The target is a YabP/YqfC family sporulation protein from Eubacteriales: MTQVHFYDQTCVHVDGYRQIVSFDTTQVLLRCKKNMLVIEGNALRIASFDEAEITVRGDIAAVRWKVEEAEKHA

The starting antibody Fv, numbered sequentially along each chain, is: VH: QVQLQESGAELMKPGASVKLSCKTSGYDITEHIMEWLKQRPGHGLEWVGEIYPGYGYIKYNEKFKGRATFTADTSSNMAYMQLSSLTTEDSAIYYCARINTEGLYTDIYWGQGTSVTVSS VL: DIVMTQSPSSLSVSAGEKVTLSCKSSQSDLPEKLLKFLLAWYQQKPGQAPKLLIYGASTRYSGVPDRFTGSGSGTDFTLTISSVQAEDLAVYYCQNIIFSPKTFGAGTKLELK

Backbone model:
């Protein structure tokens, strides 16, 4: 089960992610069990992580799920 | 067995567009990221970008923004890269590579590469 | 963009020699664990696609001989080949595998004297 905790507008802590897919200073993409979690903002950095938990700091603008698109063609 | 088979060599004129294909087998193309890479002699490897067909996620290297387009046809297990406004600097070998996103990300599978030659 | 700087650009060595290849990352504002996590080494022989050697800076991929050793501290990473063999003649690349754009170093060409 993935849990997302916000600490003010400067920190997001995610518990239960599977893989860091990619990141830069404006976006962090995490693979979770069924979906991707997208953290958007400015001056983003990964402050800490382990196999199940990750902390992202910066100016957090949005956190959204990107849902699997079954049978969709790109 | 996971396999990626890329399309054949292309001879192109400056200003044209080319569409390269990467046929996959042994996995569902929606399950993993497909990366595209460029290799010029003497310039090493360059990341063009990636597509995650199952999630509609596409990211381009800014250096190729507006010229590279990634698509996928999941019913035929085909991934495509189109590169427009070709110059001689686009002459390179282009690879597709599948990155594992549902386990060990180190299980990478590479195509054999497609040679593109752009000459005036 | 993270710049991956490899040195030397080429090496000429005799069989059996120990070699050390360098890769330096321009990104220093990340936790050291993440700097190591994003760092991979590849071997590319002529006419072939690259092959993964080392991931997470120091972990050998399955089937990679023990003579290949990756290490790193801060932003400075090395690939060491303890006793070079003829089949090790290749170009070696390091890569940042996560931070977009996912950049490669320019490569180090290993040649036999």
């Amino acid at each position: 089960m993935t849990q997302v905790h916000f600490y003010d507008q400067t920190c997001v802590h995610v518990d239960g992610y599977r893989q860091i897919v990619s990141f830069d200073t404006t976006q962090v993409l995490l693979r979770c069990k069924k979906n991707m979690l997208v953290i958007e903002g400015n001056a983003l950095r990964i402050a800490s992580f382990d196999e199940a938990e990750i902390t992202v700091r910066g100016d957090i603008a949005a956190v959204r799920w990107k849902v699997e698109e079954a049978e969709k063609h790109a | 067995q996971v396999q990626l088979q890329e399309s054949g060599a292309e001879l192109m004129k400056p200003g044209a567009s080319v569409k390269l294909s990467c046929k996959t087998s042994g996995y569902d193309i929606t399950e993993h990221i497909m990366e595209w890479l460029k290799q010029r002699p003497g310039h090493g490897l360059e990341w063009v970008g990636e597509i995650y067909p199952g999630y509609g996620y596409i990211k381009y290297n800014e250096k190729f923004k507006g010229r590279a387009t990634f698509t996928a046809d999941t019913s035929s297990n085909m991934a495509y890269m189109q590169l427009s406004s070709l110059t001689t600097e686009d002459s390179a070998i282009y690879y597709c590579a599948r990155i594992n996103t549902e386990g060990l990300y180190t299980d990478i599978y590479w195509g054999q590469g497609t040679s593109v030659t752009v000459s005036s | 963009d993270i710049v991956m700087t490899q040195s030397p650009s080429s090496l000429s060595v005799s069989a059996g020699e120990k070699v050390t290849l360098s890769c330096k990352s321009s990104q220093s504002d990340l936790p050291e664990k993440l700097l190591k996590f994003l760092l991979a080494w590849y071997q590319q022989k002529p006419g072939q696609a690259p092959k993964l050697l080392i991931y997470g800076a120091s972990t050998r991929y399955s089937g990679v001989p023990d003579r290949f050793t990756g290490s790193g501290s801060g932003t400075d990473f090395t690939l060491t080949i303890s006793s070079v063999q003829a089949e090790d003649l290749a170009v070696y690349y390091c890569q940042n595998i996560i931070f977009s754009p996912k950049t490669f170093g320019a490569g180090t060409k290993l040649e036999l004297k």

Every structure and outcome here is computed by a predictive model, not measured in an assay.

Problem: What do VH p.Tyr105Pro in CDR-H3 and VL p.Leu30Val in CDR-L1 do to the starting design?

Solution: Predicted binding is about the same, so the start remains the running best. VH Tyr105 rests against target Gln19, which proline only grazes. VL Leu30 meets target Phe23, while the shorter valine finds no steady partner. Both contacts seem dispensable here.

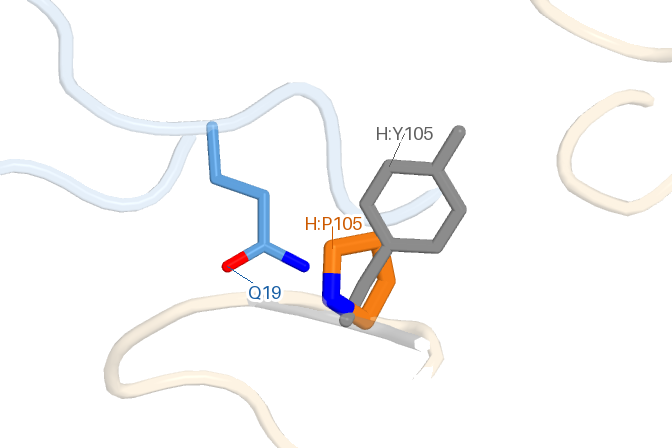
VH p.Tyr105Pro is shown beside target Gln19, with the old side chain gray, the new one orange and the target blue. In every panel, a dashed line is a polar contact in that particular model; the description keeps to bonds found in a majority of the models.

Problem: How does VH p.Gly56Asn in CDR-H2 fare alongside VL p.Ile98Trp in CDR-L3?

Solution: The result is a comparable predicted binder, and neither edit is kept. VH Asn56 settles against target Glu69, which glycine hardly reaches. VL Trp98 retains isoleucine's packing and backbone hydrogen bond with target Phe23 but gives up target Ile20 and Ser22. Contacts also come and go elsewhere, so gains and losses may cancel.

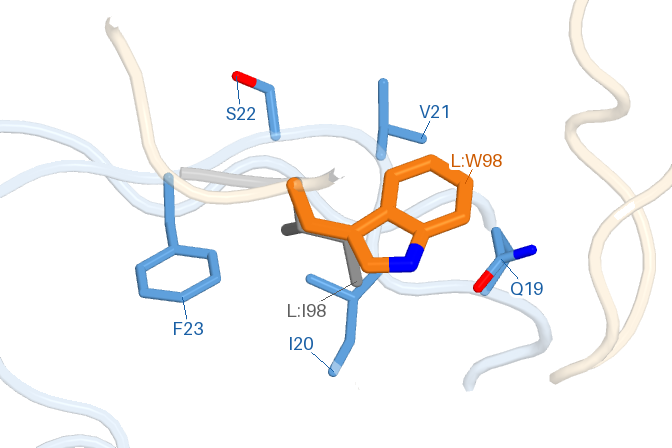
VL p.Ile98Trp is shown with target Gln19 through Phe23.

Problem: What follows from two CDR-H2 edits, VH p.Tyr55Phe and VH p.Tyr57Arg?

Solution: They make a poorer predicted binder and are set aside. Beforehand, VH Tyr55 hydrogen-bonds to the target's Arg31 and Lys34 backbone amid Asn35, Met36, Val67 and Glu68, while VH Tyr57 lies on target Leu29. The edited antibody cannot be placed reliably, and this round cannot tell the two edits' effects apart.

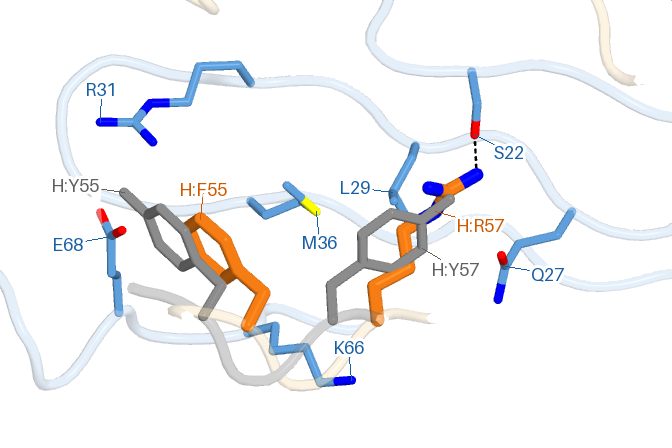
VH p.Tyr55Phe and VH p.Tyr57Arg appear with target residues including Leu29, Arg31 and Met36.

Problem: What comes of VL p.Ile98Leu alone, in CDR-L3?

Solution: A far better predicted binder emerges and becomes the running best. Leucine keeps the packing against target Ile20 and Phe23 and the backbone hydrogen bond to the latter, dropping only target Ser22. Moving the side chain's branch away from the backbone may ease the fit against this strand, though the contacts alone do not explain so large a gain.

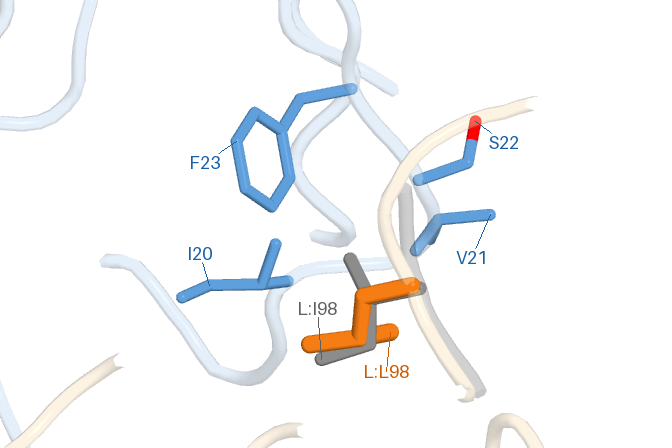
VL p.Ile98Leu is shown with target Ile20 through Phe23.

Problem: How does the design respond to VH p.Thr101Tyr in CDR-H3?

Solution: It becomes a far poorer predicted binder, so threonine stays. VH Thr101 only brushes target Gln19 and Arg31, whereas tyrosine presses against that glutamine. The added contact does not account for the loss; perhaps the loop accommodates a large ring badly.

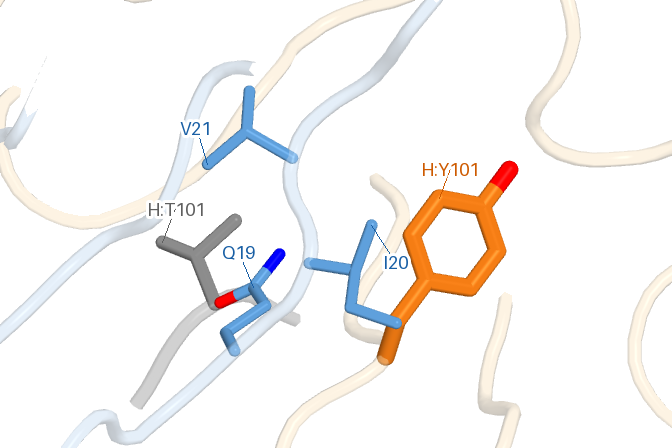
VH p.Thr101Tyr appears near target Gln19, Ile20 and Val21, with the old binder laid onto the new pose.

Problem: What happens when VH p.Gly56Ile in CDR-H2 joins VL p.Phe37Ser in CDR-L1?

Solution: The pair gives a much poorer predicted binder and is dropped. VL Phe37 lies against target Phe49, an aromatic pairing that the small, polar serine all but loses. VH Ile56 gains a hydrogen bond involving the backbone with target Lys66, which glycine merely skims. Lost ring packing or lost glycine flexibility could each be responsible.

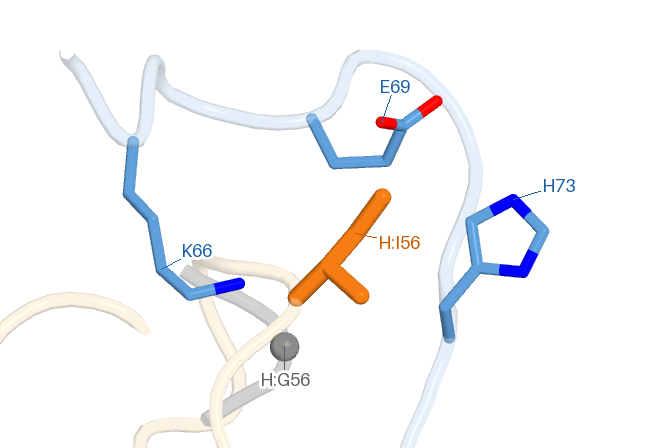
VH p.Gly56Ile is shown with target Lys66, Glu69 and His73.

Problem: What does VH p.Tyr57Arg in CDR-H2 do by itself?

Solution: This design is a far poorer predicted binder, and tyrosine is retained. In the running best, VH Tyr57 covers target Leu29 and hydrogen-bonds to target Ser22. With arginine, as in the earlier paired round, no dependable arrangement of the complex emerges. A flexible, charged side chain is probably a bad substitute for a ring over this hydrophobic spot.

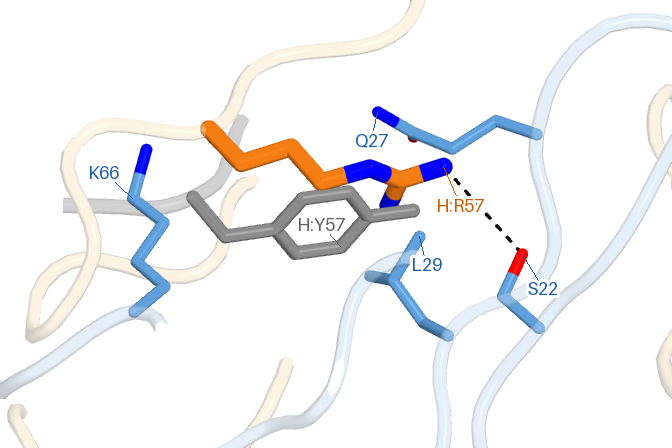
VH p.Tyr57Arg appears with target Ser22, Gln27, Leu29 and Lys66.

Problem: Where does VL p.Phe99Trp in CDR-L3 leave the design?

Solution: It is a poorer predicted binder, and the running best stands. Tryptophan keeps phenylalanine's contacts with target Phe23 and Asp24 and extends to target Thr25. Nothing in these contacts clearly explains the decline, although a bulkier ring may sit awkwardly beside the two polar residues.

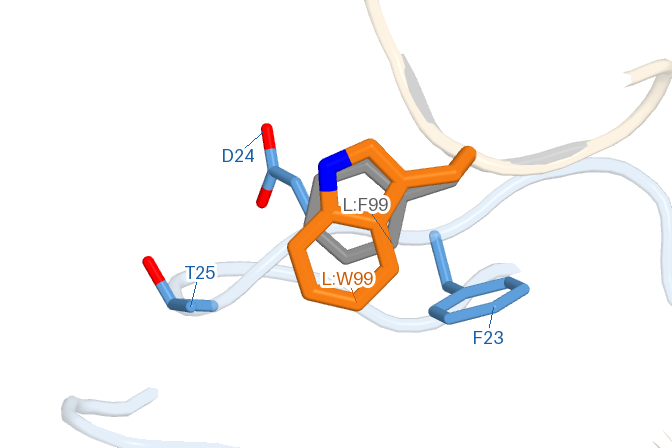
VL p.Phe99Trp is shown with target Phe23, Asp24 and Thr25.

Problem: What is the effect of VH p.Tyr55Gly in CDR-H2 together with VL p.Leu98Gly in CDR-L3?

Solution: A poorer predicted binder results, and neither glycine is carried forward. VH Gly55 scarcely reaches target Asn35, Met36, Val67 and Glu68, where the tyrosine ring nestles. VL Gly98 loses leucine's packing against target Ile20 and Phe23, along with the backbone hydrogen bond. The antibody shifts, gaining a salt bridge from VH Asp28 to target Lys34 but breaking that from VH Lys59 to target Asp24. One or both side chains likely help hold it in position.

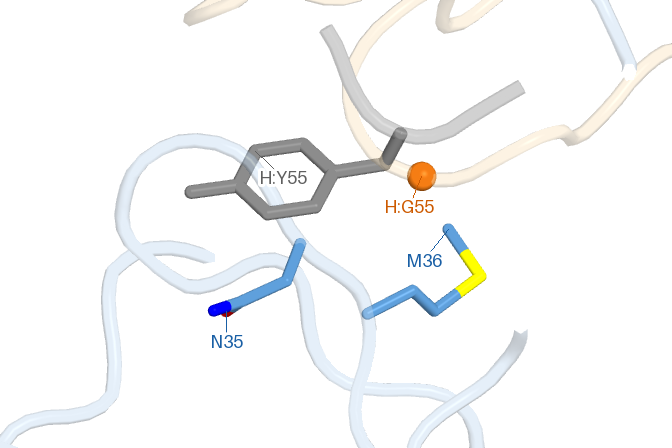
VH p.Tyr55Gly appears beside target Asn35 and Met36, with the old binder laid onto the new pose.

Problem: How do VH p.Gly54Lys in CDR-H2 and VL p.Leu38Met in CDR-L1 perform together?

Solution: They yield a better predicted binder, and both enter the running best. VH Lys54 preserves glycine's backbone hydrogen bond with target Glu69 and lays its side chain against target Glu68. VL Met38 touches target Phe23 more lightly than leucine does. Elsewhere, VH Thr101 gains a backbone hydrogen bond to target Arg31. Lysine beside glutamate looks favorable, but this round cannot assign the credit.

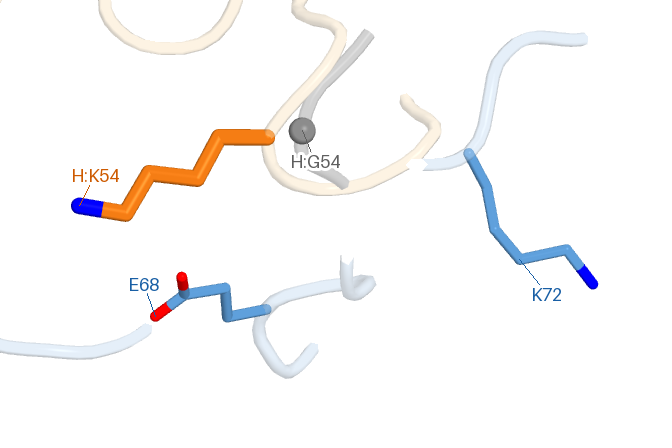
VH p.Gly54Lys is shown with target Glu68 and Lys72.

Problem: What does VH p.Tyr55Phe in CDR-H2 do on its own?

Solution: Phenylalanine makes a better predicted binder and is kept. Without the hydroxyl, the hydrogen bond to the target's Lys34 backbone disappears. The ring stays among target Asn35, Met36, Lys66, Val67 and Glu68 and now also meets target Arg31, which gains a hydrogen bond from VH Tyr52. The site appears to value the ring above the hydroxyl, and the earlier paired loss probably comes from VH Arg57.

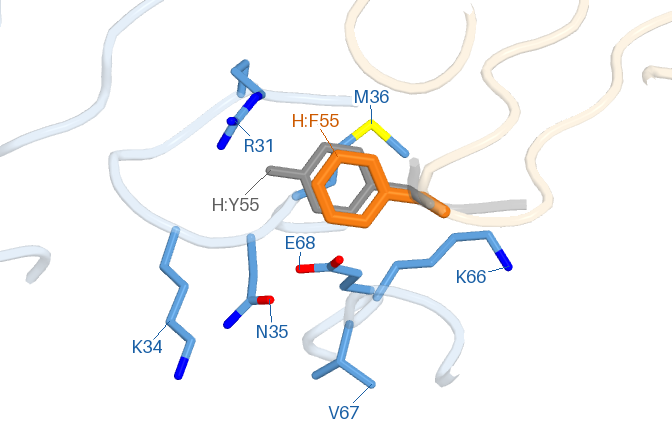
VH p.Tyr55Phe appears among target Arg31, Lys34 through Met36, and Lys66 through Glu68.

Problem: How does VH p.Lys54Arg in CDR-H2 compare with the running best?

Solution: The two are about level as predicted binders, so lysine remains. Arginine keeps the packing with target Glu68 and the backbone bond with target Glu69, and adds a salt bridge to the former. Like lysine, it brings a positive charge close to target Arg31. The extra salt bridge offers no evident advantage.

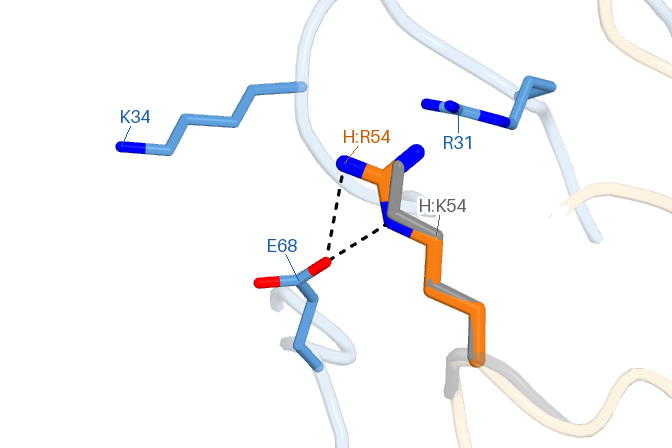
VH p.Lys54Arg is shown with target Arg31, Lys34 and Glu68.

Problem: And what of VH p.Lys54Gly, which restores the starting residue there?

Solution: Predicted binding hardly changes, and the running best keeps lysine. Glycine gives up the contact with target Glu68 and removes the like charge near target Arg31, while the backbone bond to target Glu69 persists. The side chain thus seems to matter little among these three residues. That points toward VL Met38 as the source of the earlier paired gain, though that edit is never made alone.

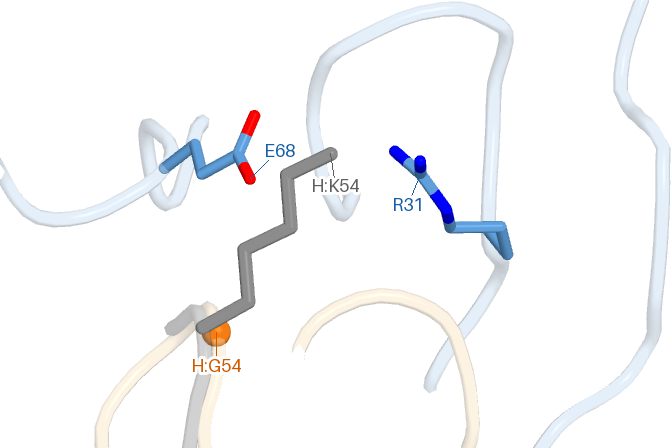
VH p.Lys54Gly appears with target Arg31 and Glu68.

Problem: What do VH p.Ile33Leu in CDR-H1 and VL p.Phe99Gln in CDR-L3 bring about?

Solution: The design is a better predicted binder and takes over as the running best. VH Leu33 sits against target Val21, which isoleucine only grazes. VL Gln99 stays on target Phe23 but releases target Asp24 and Thr25, both touched by phenylalanine in the preceding design. Target Ser22 trades its hydrogen bond with VH Tyr57 for bonds with VH Glu50 and VL Ser100. Closer hydrophobic packing, less bulk beside polar residues, or both may help.

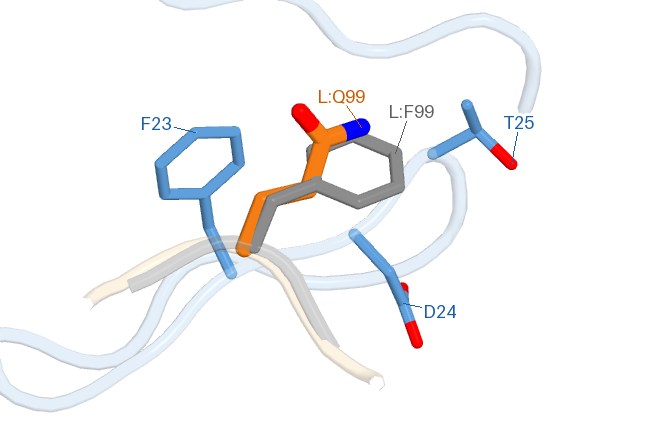
VL p.Phe99Gln is shown with target Phe23, Asp24 and Thr25.

Problem: How does VH p.Phe55Ile in CDR-H2 turn out?

Solution: Isoleucine gives a poorer predicted binder and is not adopted. It holds target Met36 and Lys66 but loses the ring's contacts with target Arg31, Asn35, Val67 and Glu68. VH Tyr52 also lets go of target Arg31, although VH Thr101 picks up a backbone bond to it. Hydrophobicity alone seems insufficient, and the site probably needs the breadth of a ring.

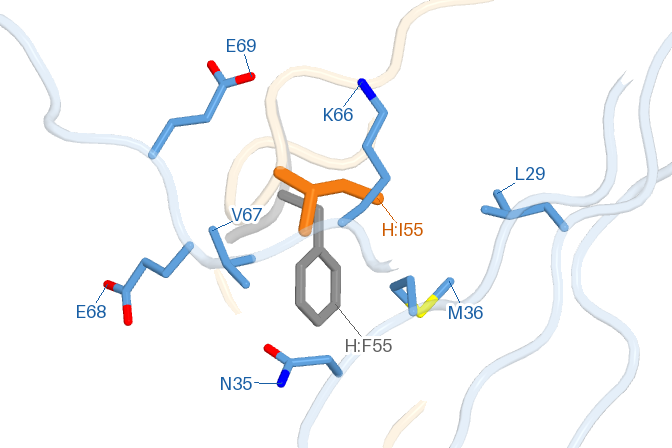
VH p.Phe55Ile appears with target residues including Asn35, Met36, Lys66 and Glu68.

The overall best carries VH p.Ile33Leu, p.Gly54Lys and p.Tyr55Phe with VL p.Leu38Met, p.Ile98Leu and p.Phe99Gln. It is a far better predicted binder than the start, with a confidently modelled interface. Its sequence is: VH: QVQLQESGAELMKPGASVKLSCKTSGYDITEHLMEWLKQRPGHGLEWVGEIYPKFGYIKYNEKFKGRATFTADTSSNMAYMQLSSLTTEDSAIYYCARINTEGLYTDIYWGQGTSVTVSS VL: DIVMTQSPSSLSVSAGEKVTLSCKSSQSDLPEKLLKFMLAWYQQKPGQAPKLLIYGASTRYSGVPDRFTGSGSGTDFTLTISSVQAEDLAVYYCQNILQSPKTFGAGTKLELK

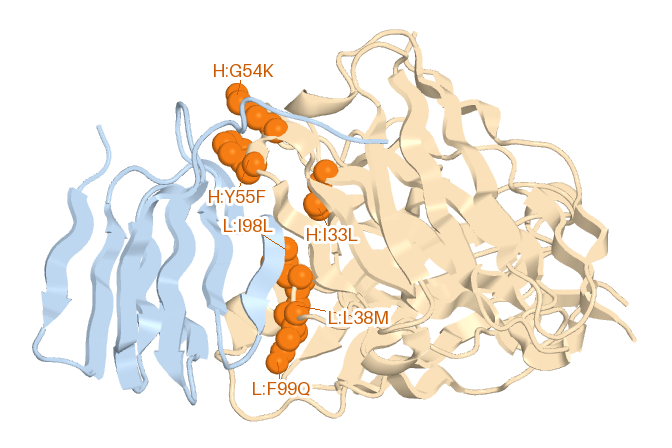
The whole final complex shows the target in pale blue and the binder in pale orange, with side chains that differ from the start as orange spheres.

The predictions favor a binder that covers the target's hydrophobic strand residues with well-fitted side chains. At VL 98 they prefer leucine, set against target Ile20 and Phe23, with VL Leu98 and Ser100 both bonding to that phenylalanine's backbone. At VH 55 they prefer an aromatic ring, phenylalanine above tyrosine, among target Arg31, Met36 and Lys66 through Glu68. They also favor keeping VH Tyr57 over target Leu29 and, less certainly, VL Phe37 against target Phe49.

VH Leu33, VL Met38 and VL Gln99 are favored only as members of paired edits. VH 54 accepts glycine, lysine or arginine, each keeping the backbone bond to target Glu69. Salt bridges from VH Lys59 to target Asp24 and VH Glu102 to target Arg31 appear in both the starting and final models, though no edit tests them directly.

The predictions argue against arginine at VH 57, losing the ring at VH 55, tyrosine at VH 101 and tryptophan at VL 99. Those last two touch more of the target yet make poorer predicted binders, so the fit of a side chain appears to count for more than its reach.